Designing a minibinder against the Mrr-like N-terminal domain

The target was the restriction system protein Mrr-like N-terminal domain-containing protein from an Acidobacteriota bacterium.

Target sequence: MRTRVPVSRDDWTLVSIASSRRGLSPAQLQKSLYLLGQAFPTELGPDFYKFRSINAGHFSQQIYTDAEALAKQGLVLIEVSEKDGWQHYSATTAGIIKARVLETRLSSLVLQRLRRVVDWARNRSIDQLGRGHLDSPGSLGWPPPDSRPVRQR

Starting binder: MPRPSVTITVRGVDYEVRAAPGGGPSAAEVDLDAIEDLTFAEVMSLRQRAFKRLRRQAREAAR

Co-folded model of the target and the binder:
């Protein structure tokens, strides 16, 4: 509810990255923000990420752009793992400080859900992210491994 | 003026990936209409491969 105070679109990206102590891959970040938006279709502000839906899933280019902008501001570090070659986003000390301030502006319900979707996403490989969640729009039930739609309402 | 781009081959098909306007290589853009046959993992891999090549191009252009 409090998300109407000016929490900018890229603030959601920062808070999401900072919610994982080990950071997030781009795929994990995409899925986290998508699921958050599905859980709160009207509570994240009119500027929240809009996703294109294709057969492969739901994607927002702006998430990548915002992560780069945050890195240029010194709030996010973008690294490349030499092991698997994947990009990895983590919050810097300044990024963590800003994220904690931003979190005080979020309702506890939104913040709790953000932490849950990030924790879910961070524990999944790219193949699991492609298969192990519902890309279906409109679900307010967060999809844990055994989630089901709320029965016939 | 065309944005820098690279071509990445996935299962024998060539996909062009362009640098984002105003963004660096990690924000590379894929034409979502062109990738209907790819899985989520393949789309993310395509983006990652493109990022590495676009970053290399940017470094070479800066000397």
């Amino acid at each position: 509810m409090r998300t109407r105070v000016p929490v900018s679109r890229d603030d959601w990206t920062l808070v999401s990255i900072a919610s994982s102590r080990r950071g997030l891959s781009p795929a994990q970040l995409q899925k986290s923000l998508y699921l958050l938006g599905q859980a709160f279709p009207t509570e994240l502000g009119p500027d929240f990420y809009k996703f294109r839906s294709i057969n492969a899933g739901h994607f927002s280019q702006q998430i990548y752009t915002d992560a780069e902008a945050l890195a240029k501001q010194g709030l996010v570090l973008i690294e490349v793992s030499e092991k698997d070659g994947w990009q990895h986003y983590s919050a810097t000390t300044a990024g963590i400080i800003k994220a904690r301030v931003l979190e005080t502006r979020l309702s506890s319900l939104v913040l709790q859900r953000l932490r849950r979707v990030v924790d879910w996403a961070r524990n999944r490989s790219i193949d699991q992210l492609g298969r192990g969640h519902l890309d279906s729009p409109g679900s307010l039930g967060w999809p844990p491994p055994d989630s089901r739609p709320v029965r016939q309402r | 003026m065309p944005r820098p781009s690279v071509t990445i081959t996935v299962r024998g098909v060539d996909y062009e990936v362009r640098a984002a306007p105003g963004g660096g290589p990690s924000a590379a853009e894929v034409d979502l209409d062109a990738i209907e046959d790819l899985t989520f993992a393949e789309v993310m891999s395509l983006r990652q491969r493109a990022f590495k090549r676009l970053r290399r191009q940017a470094r070479e252009a800066a000397r």

Nothing here was measured, and every structure and outcome is a computed prediction.

The first trial changed the binder's A to D at position 27 and L to V at position 32. Both lay in a loop, with A27 against the target's Y64 and E68 and hydrogen-bonded through its backbone to Q61, and L32 against the target's R52, I54 and F59. Predicted binding was reduced. D27 rested on T65 and E68 without the hydrogen bond, and V32 reached only R52. An acid beside E68 and a shorter hydrophobic side chain could each have contributed. The starting design remained the parent, meaning the best design so far.

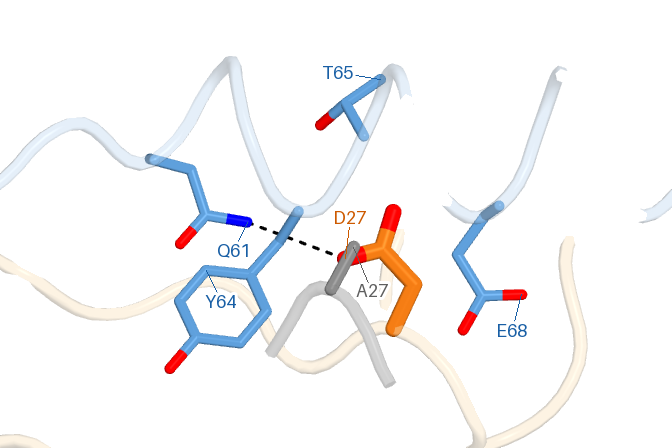
A to D at position 27 near the target's Q61, Y64, T65 and E68, with the old side chain gray, the new one orange and target residues blue. Here and below, any dashes link polar atoms that lie close in one sampled model; the text counts only contacts that most of the models share.

Next came E to D at position 29, a loop residue that lay against the target's Q61. Predicted affinity was much lower. The shorter acid hardly reached Q61, and the binder's A27 lost contact with the target's E68. The loop may have been less well seated, though these small shifts did not explain so large an effect.

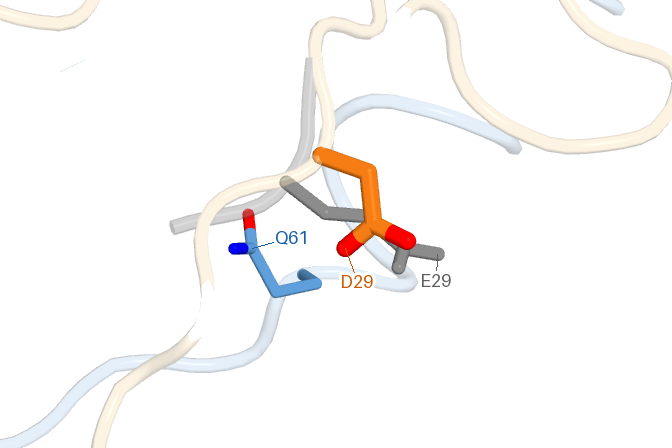
E to D at position 29, with the target's Q61.

The third trial changed L to E at position 38, where the loop leucine only grazed the target's A56. This was predicted to be very damaging. The variant could not be placed on the target with confidence, so its contacts were unknown. Perhaps the leucine helped shape the binder in a way that a charged residue could not.

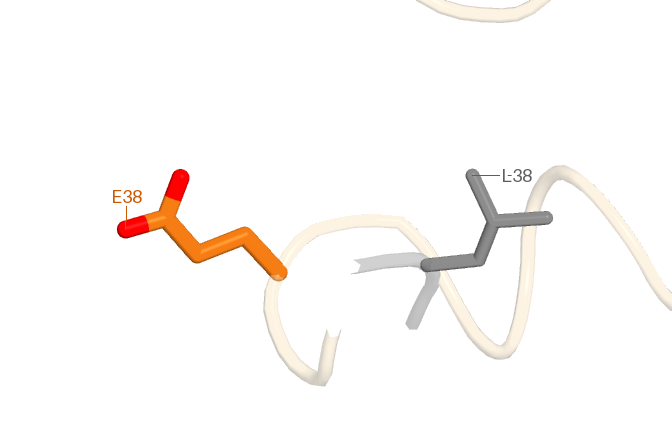
L to E at position 38, overlaid on the parent's pose, with no target residue near enough to draw.

The fourth trial paired A to S at position 20 with K to S at position 52. In the loop, A20 brushed the target's Q61, while K52, on the binder's helix, lay against the target's G85. The pair was predicted to impair binding severely. Neither serine kept a stable contact. Losing the long lysine's reach was a plausible cause, but neither change was tried alone.

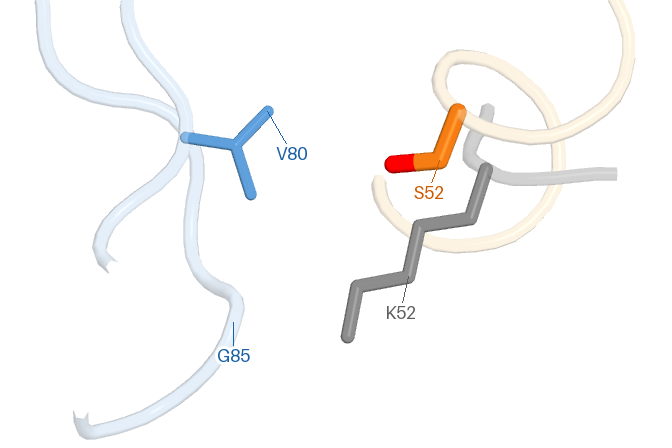
K to S at position 52, with the target's V80 and G85.

The fifth trial returned to position 29, changing E to R where the glutamate rested on the target's Q61. This was predicted to improve binding. Arginine kept that contact and added hydrogen bonds to Q62 and T65 on the same target helix. Its length and hydrogen-bond donors probably suited that polar surface in this setting. The design with R29 became the parent.

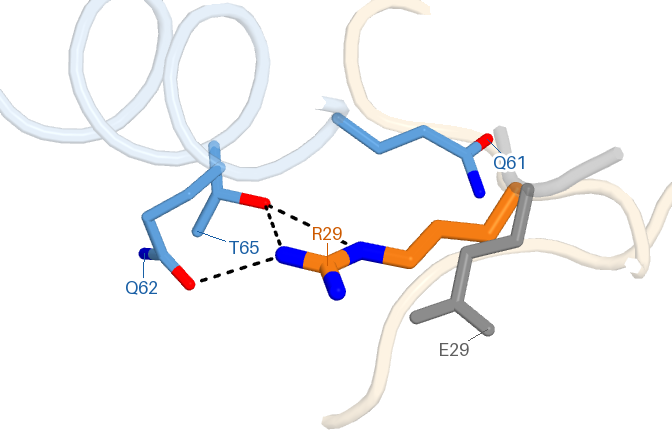
E to R at position 29, with the target's Q61, Q62 and T65.

The sixth trial changed D to T at position 33, where the loop aspartate formed a salt bridge with the target's R52. The variant was expected to be a far weaker binder. Threonine scarcely met R52, and further along the loop the binder's G24 and S26 lost their hydrogen bonds to the target's E68. A neutral side chain cannot replace a charge pair, which may have anchored the whole loop.

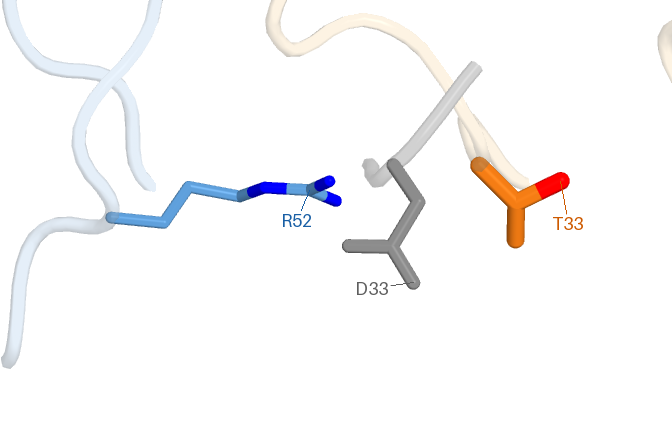
D to T at position 33 beside the target's R52, with the old binder overlaid on the new pose.

Then came T to I at position 39, a loop residue just before the helix that made only glancing contact with the target's A56. Predicted binding was sharply reduced, and the variant's placement was too uncertain to describe. Threonine often caps the start of a helix with its hydroxyl, which isoleucine lacks, so the cost may have lain within the binder.

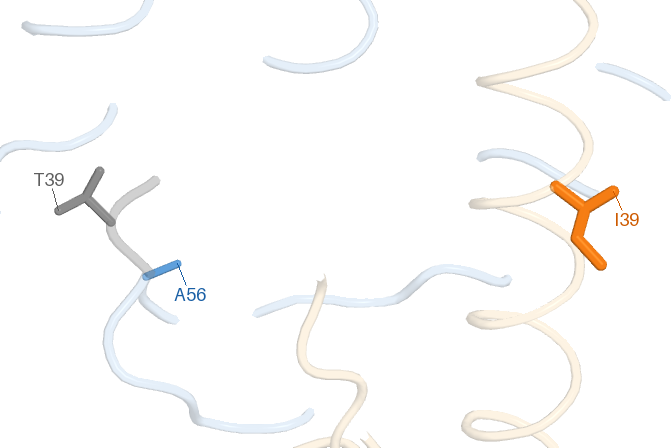
T to I at position 39, overlaid on the parent's pose, with the target's A56.

The eighth trial changed L to A at position 32. In this parent, the leucine sat against the target's R52 and Q61. Predicted affinity was far lower. Alanine only skimmed R52, and the neighboring binder residue D33 lost its salt bridge to that arginine. The leucine's bulk probably both covered the surface and held the aspartate in position.

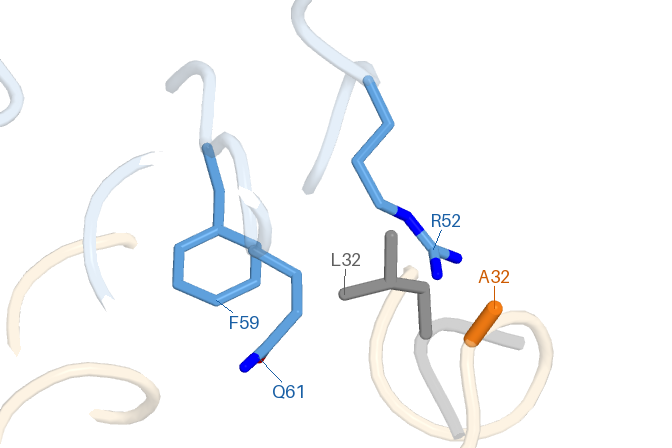
L to A at position 32, with the target's R52, F59 and Q61.

The ninth trial made two changes on the helix, F to Q at position 40 and R to L at position 47. F40 nestled among the target's A27, K31, A56, I126, L129 and G130, and R47 lay on the target's Y64. Together they were predicted to be highly damaging. Q40 kept only A56 and a hydrogen bond to the backbone of I126, while L47 moved to F59. Removing an aromatic ring from a largely hydrophobic pocket seemed the likelier cause, although the two effects could not be separated.

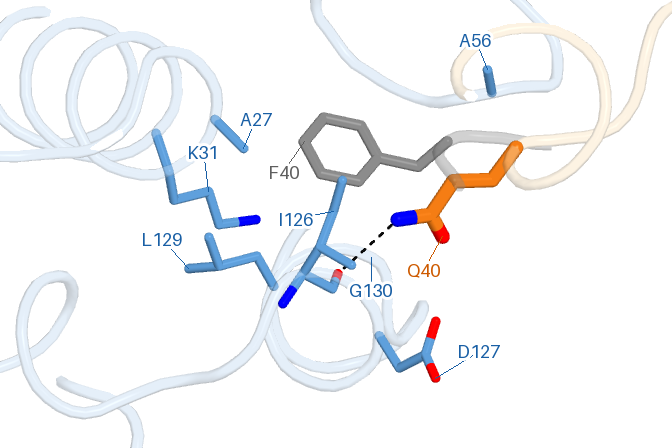
F to Q at position 40, with the target's A27, K31, A56, I126, D127, L129 and G130.

The tenth trial combined V to I at position 43 with R to V at position 47. These helix residues touched the target's F59 and Y64, respectively. Predicted binding was greatly reduced. Both contacts survived and I43 also reached I54, but the binder's S26 lost its hydrogen bond to the target's E68 and F40 slipped off I126. Extra bulk at 43 or a short, branched residue at 47 may have shifted the fit.

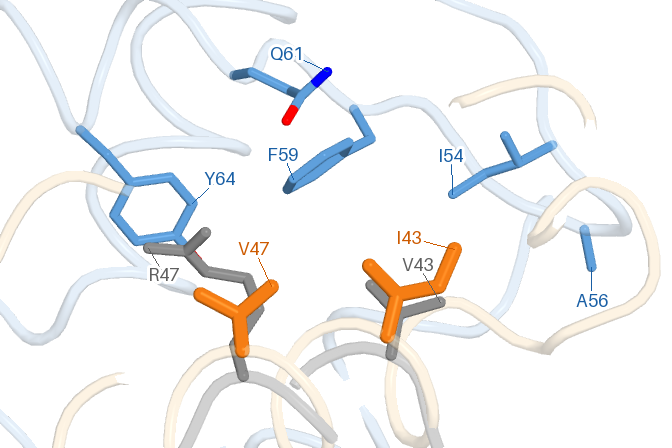
V to I at position 43 and R to V at position 47, with the target's I54, A56, F59, Q61 and Y64.

The eleventh trial changed G to L at position 24 and L to F at position 32. The backbone of G24 hydrogen-bonded to the target's E68, and L32 leaned on R52 and Q61. The result was expected to be a much weaker binder. L24 made no lasting contact, F32 hardly met R52, and the salt bridge from the binder's D33 disappeared. The loop may have needed glycine's flexibility, or the ring may have fitted the leucine's space poorly.

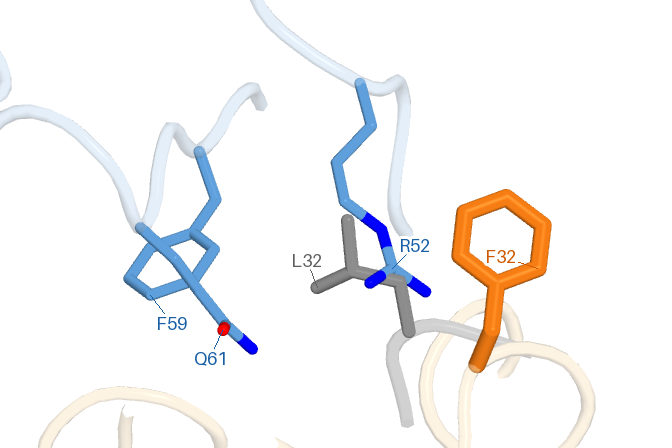
L to F at position 32, with the target's R52, F59 and Q61.

The twelfth trial changed S to H at position 26 and D to H at position 37, both in the loop. S26 hydrogen-bonded to the target's E68, and D37 lightly touched N55. Predicted binding was essentially unchanged. H26 spread over Y64, E68, I78 and Y89, hydrogen-bonding to Y89 and, through its backbone, to E68. The backbone of H37 bonded to N55. These added contacts brought no evident benefit, and the parent was kept.

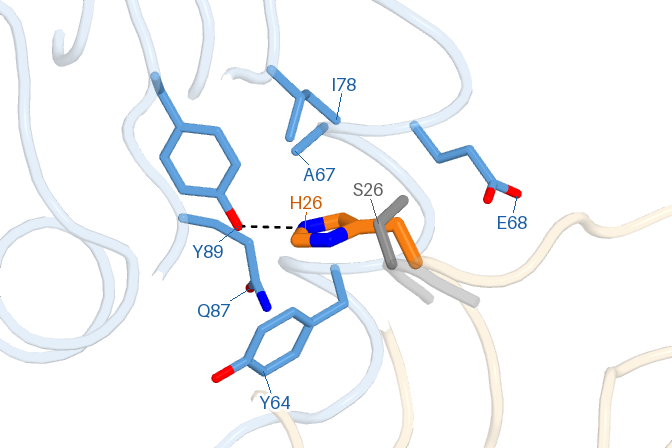
S to H at position 26, with the target's Y64, A67, E68, I78, Q87 and Y89.

The thirteenth trial brought I to L at position 35 and Q to N at position 48. In the loop, I35 rested on the target's I54. On the helix, Q48 lay against the target's G85 and W86 and hydrogen-bonded to the backbone of G85. The combination was predicted to be advantageous. L35 drew back from I54, while N48 stayed on W86 and bonded to the backbone at G85 and Q87. The binder's M44 also regained the target's P26 and I126. The shorter amide may have let the helix sit closer, though either change could have been responsible. Both were carried into the new parent.

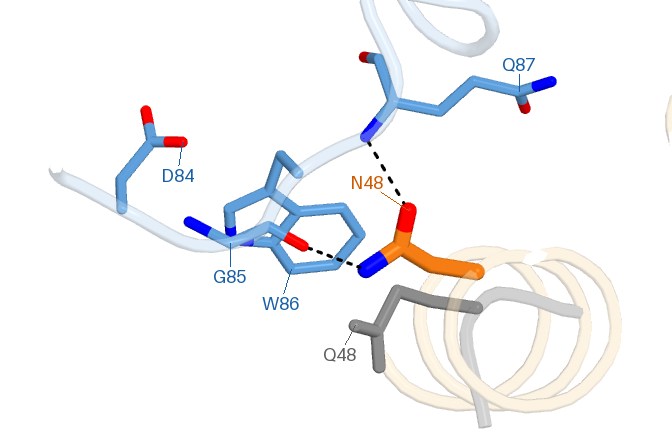
Q to N at position 48, with the target's D84, G85, W86 and Q87.

The fourteenth trial changed R to D at position 29, where arginine touched the target's Q61 and hydrogen-bonded to T65. This was predicted to be tolerated, with binding about the same. D29 kept Q61 but lost T65, while the backbones of the binder's G22 and A27 gained hydrogen bonds to the target's K72 and Q61, perhaps compensating. Aspartate here had been very costly in the starting design, so its effect apparently depended on the surrounding sequence. The parent retained R29.

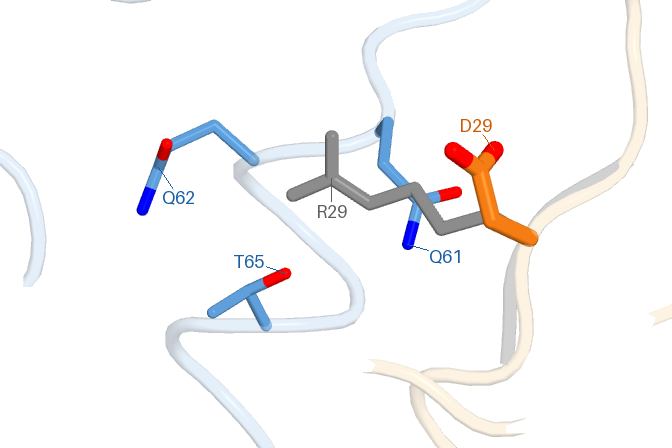
R to D at position 29, with the target's Q61, Q62 and T65.

The fifteenth trial changed A to V at position 19 and P to D at position 21, loop residues with no consistent target contact. Predicted affinity was higher. Neither new residue held a stable contact either, so the interface offered no explanation. One or both may have altered the shape preferred by the loop. This design became the parent.

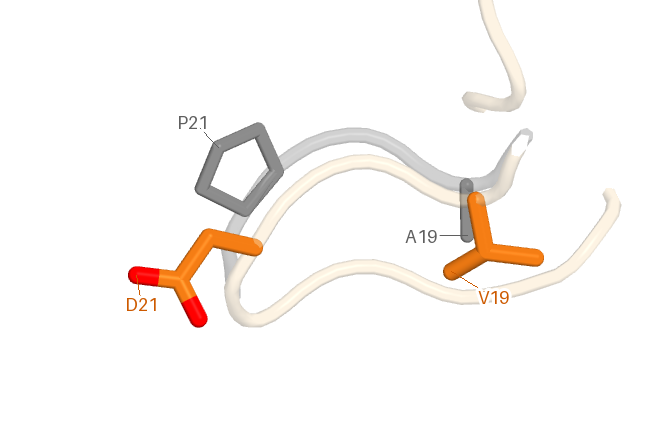
A to V at position 19 and P to D at position 21, with no target residue near enough to draw.

The sixteenth trial changed A to S at position 41, a helix residue resting on the target's I126. Predicted binding was effectively unchanged. Serine kept that contact and added a hydrogen bond to D127, which may simply have replaced bonds to water. The parent kept its alanine.

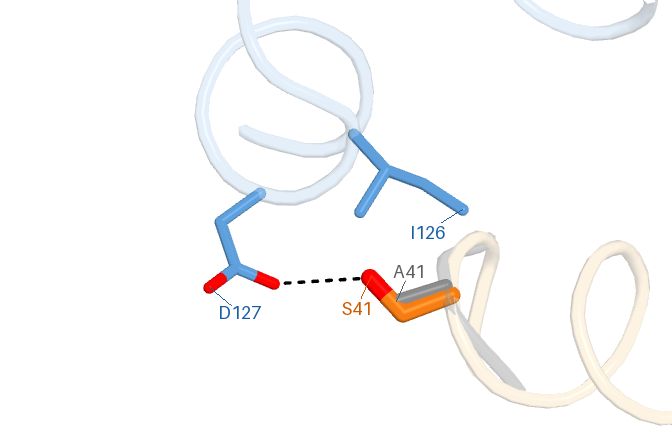
A to S at position 41, with the target's I126 and D127.

The best design overall came from the fifteenth trial and was expected to be a far stronger binder than the start, with a confidently modelled interface. It carried V19, D21, R29, L35 and N48.

Final binder: MPRPSVTITVRGVDYEVRVADGGGPSAARVDLDALEDLTFAEVMSLRNRAFKRLRRQAREAAR

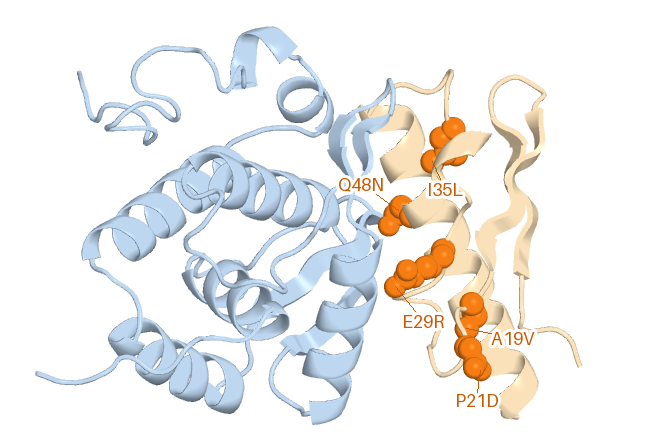
The final complex, with the target pale blue, the binder pale orange and side chains that differ from the start as orange spheres.

For this target, the predictions favored a hydrophobic helix face supported by a largely polar loop. On the binder's helix, F40 filled the pocket around the target's I126 and L129, V43 covered F59, and M44 reached P26 and W86. The favored designs kept long side chains at 47 and 52, and a small residue sufficed at 41. Asparagine at 48, facing the target's backbone at G85 and Q87, was favored together with leucine at 35.

In the binder's loop, the predictions favored leucine at 32 and aspartate at 33 against the target's R52, with G24 and S26 hydrogen-bonding to E68. Arginine suited position 29, beside the target's Q61 and T65, although that preference depended on context. The predictions argued against shrinking L32, neutralizing D33, charging L38 or replacing T39 with isoleucine. On evidence from paired changes only, they also discouraged an acid at 27, bulk at 24, a ring at 32 and a polar residue at 40. Extra hydrogen bonds did not reliably improve predicted binding, and residues that scarcely met the target could matter greatly.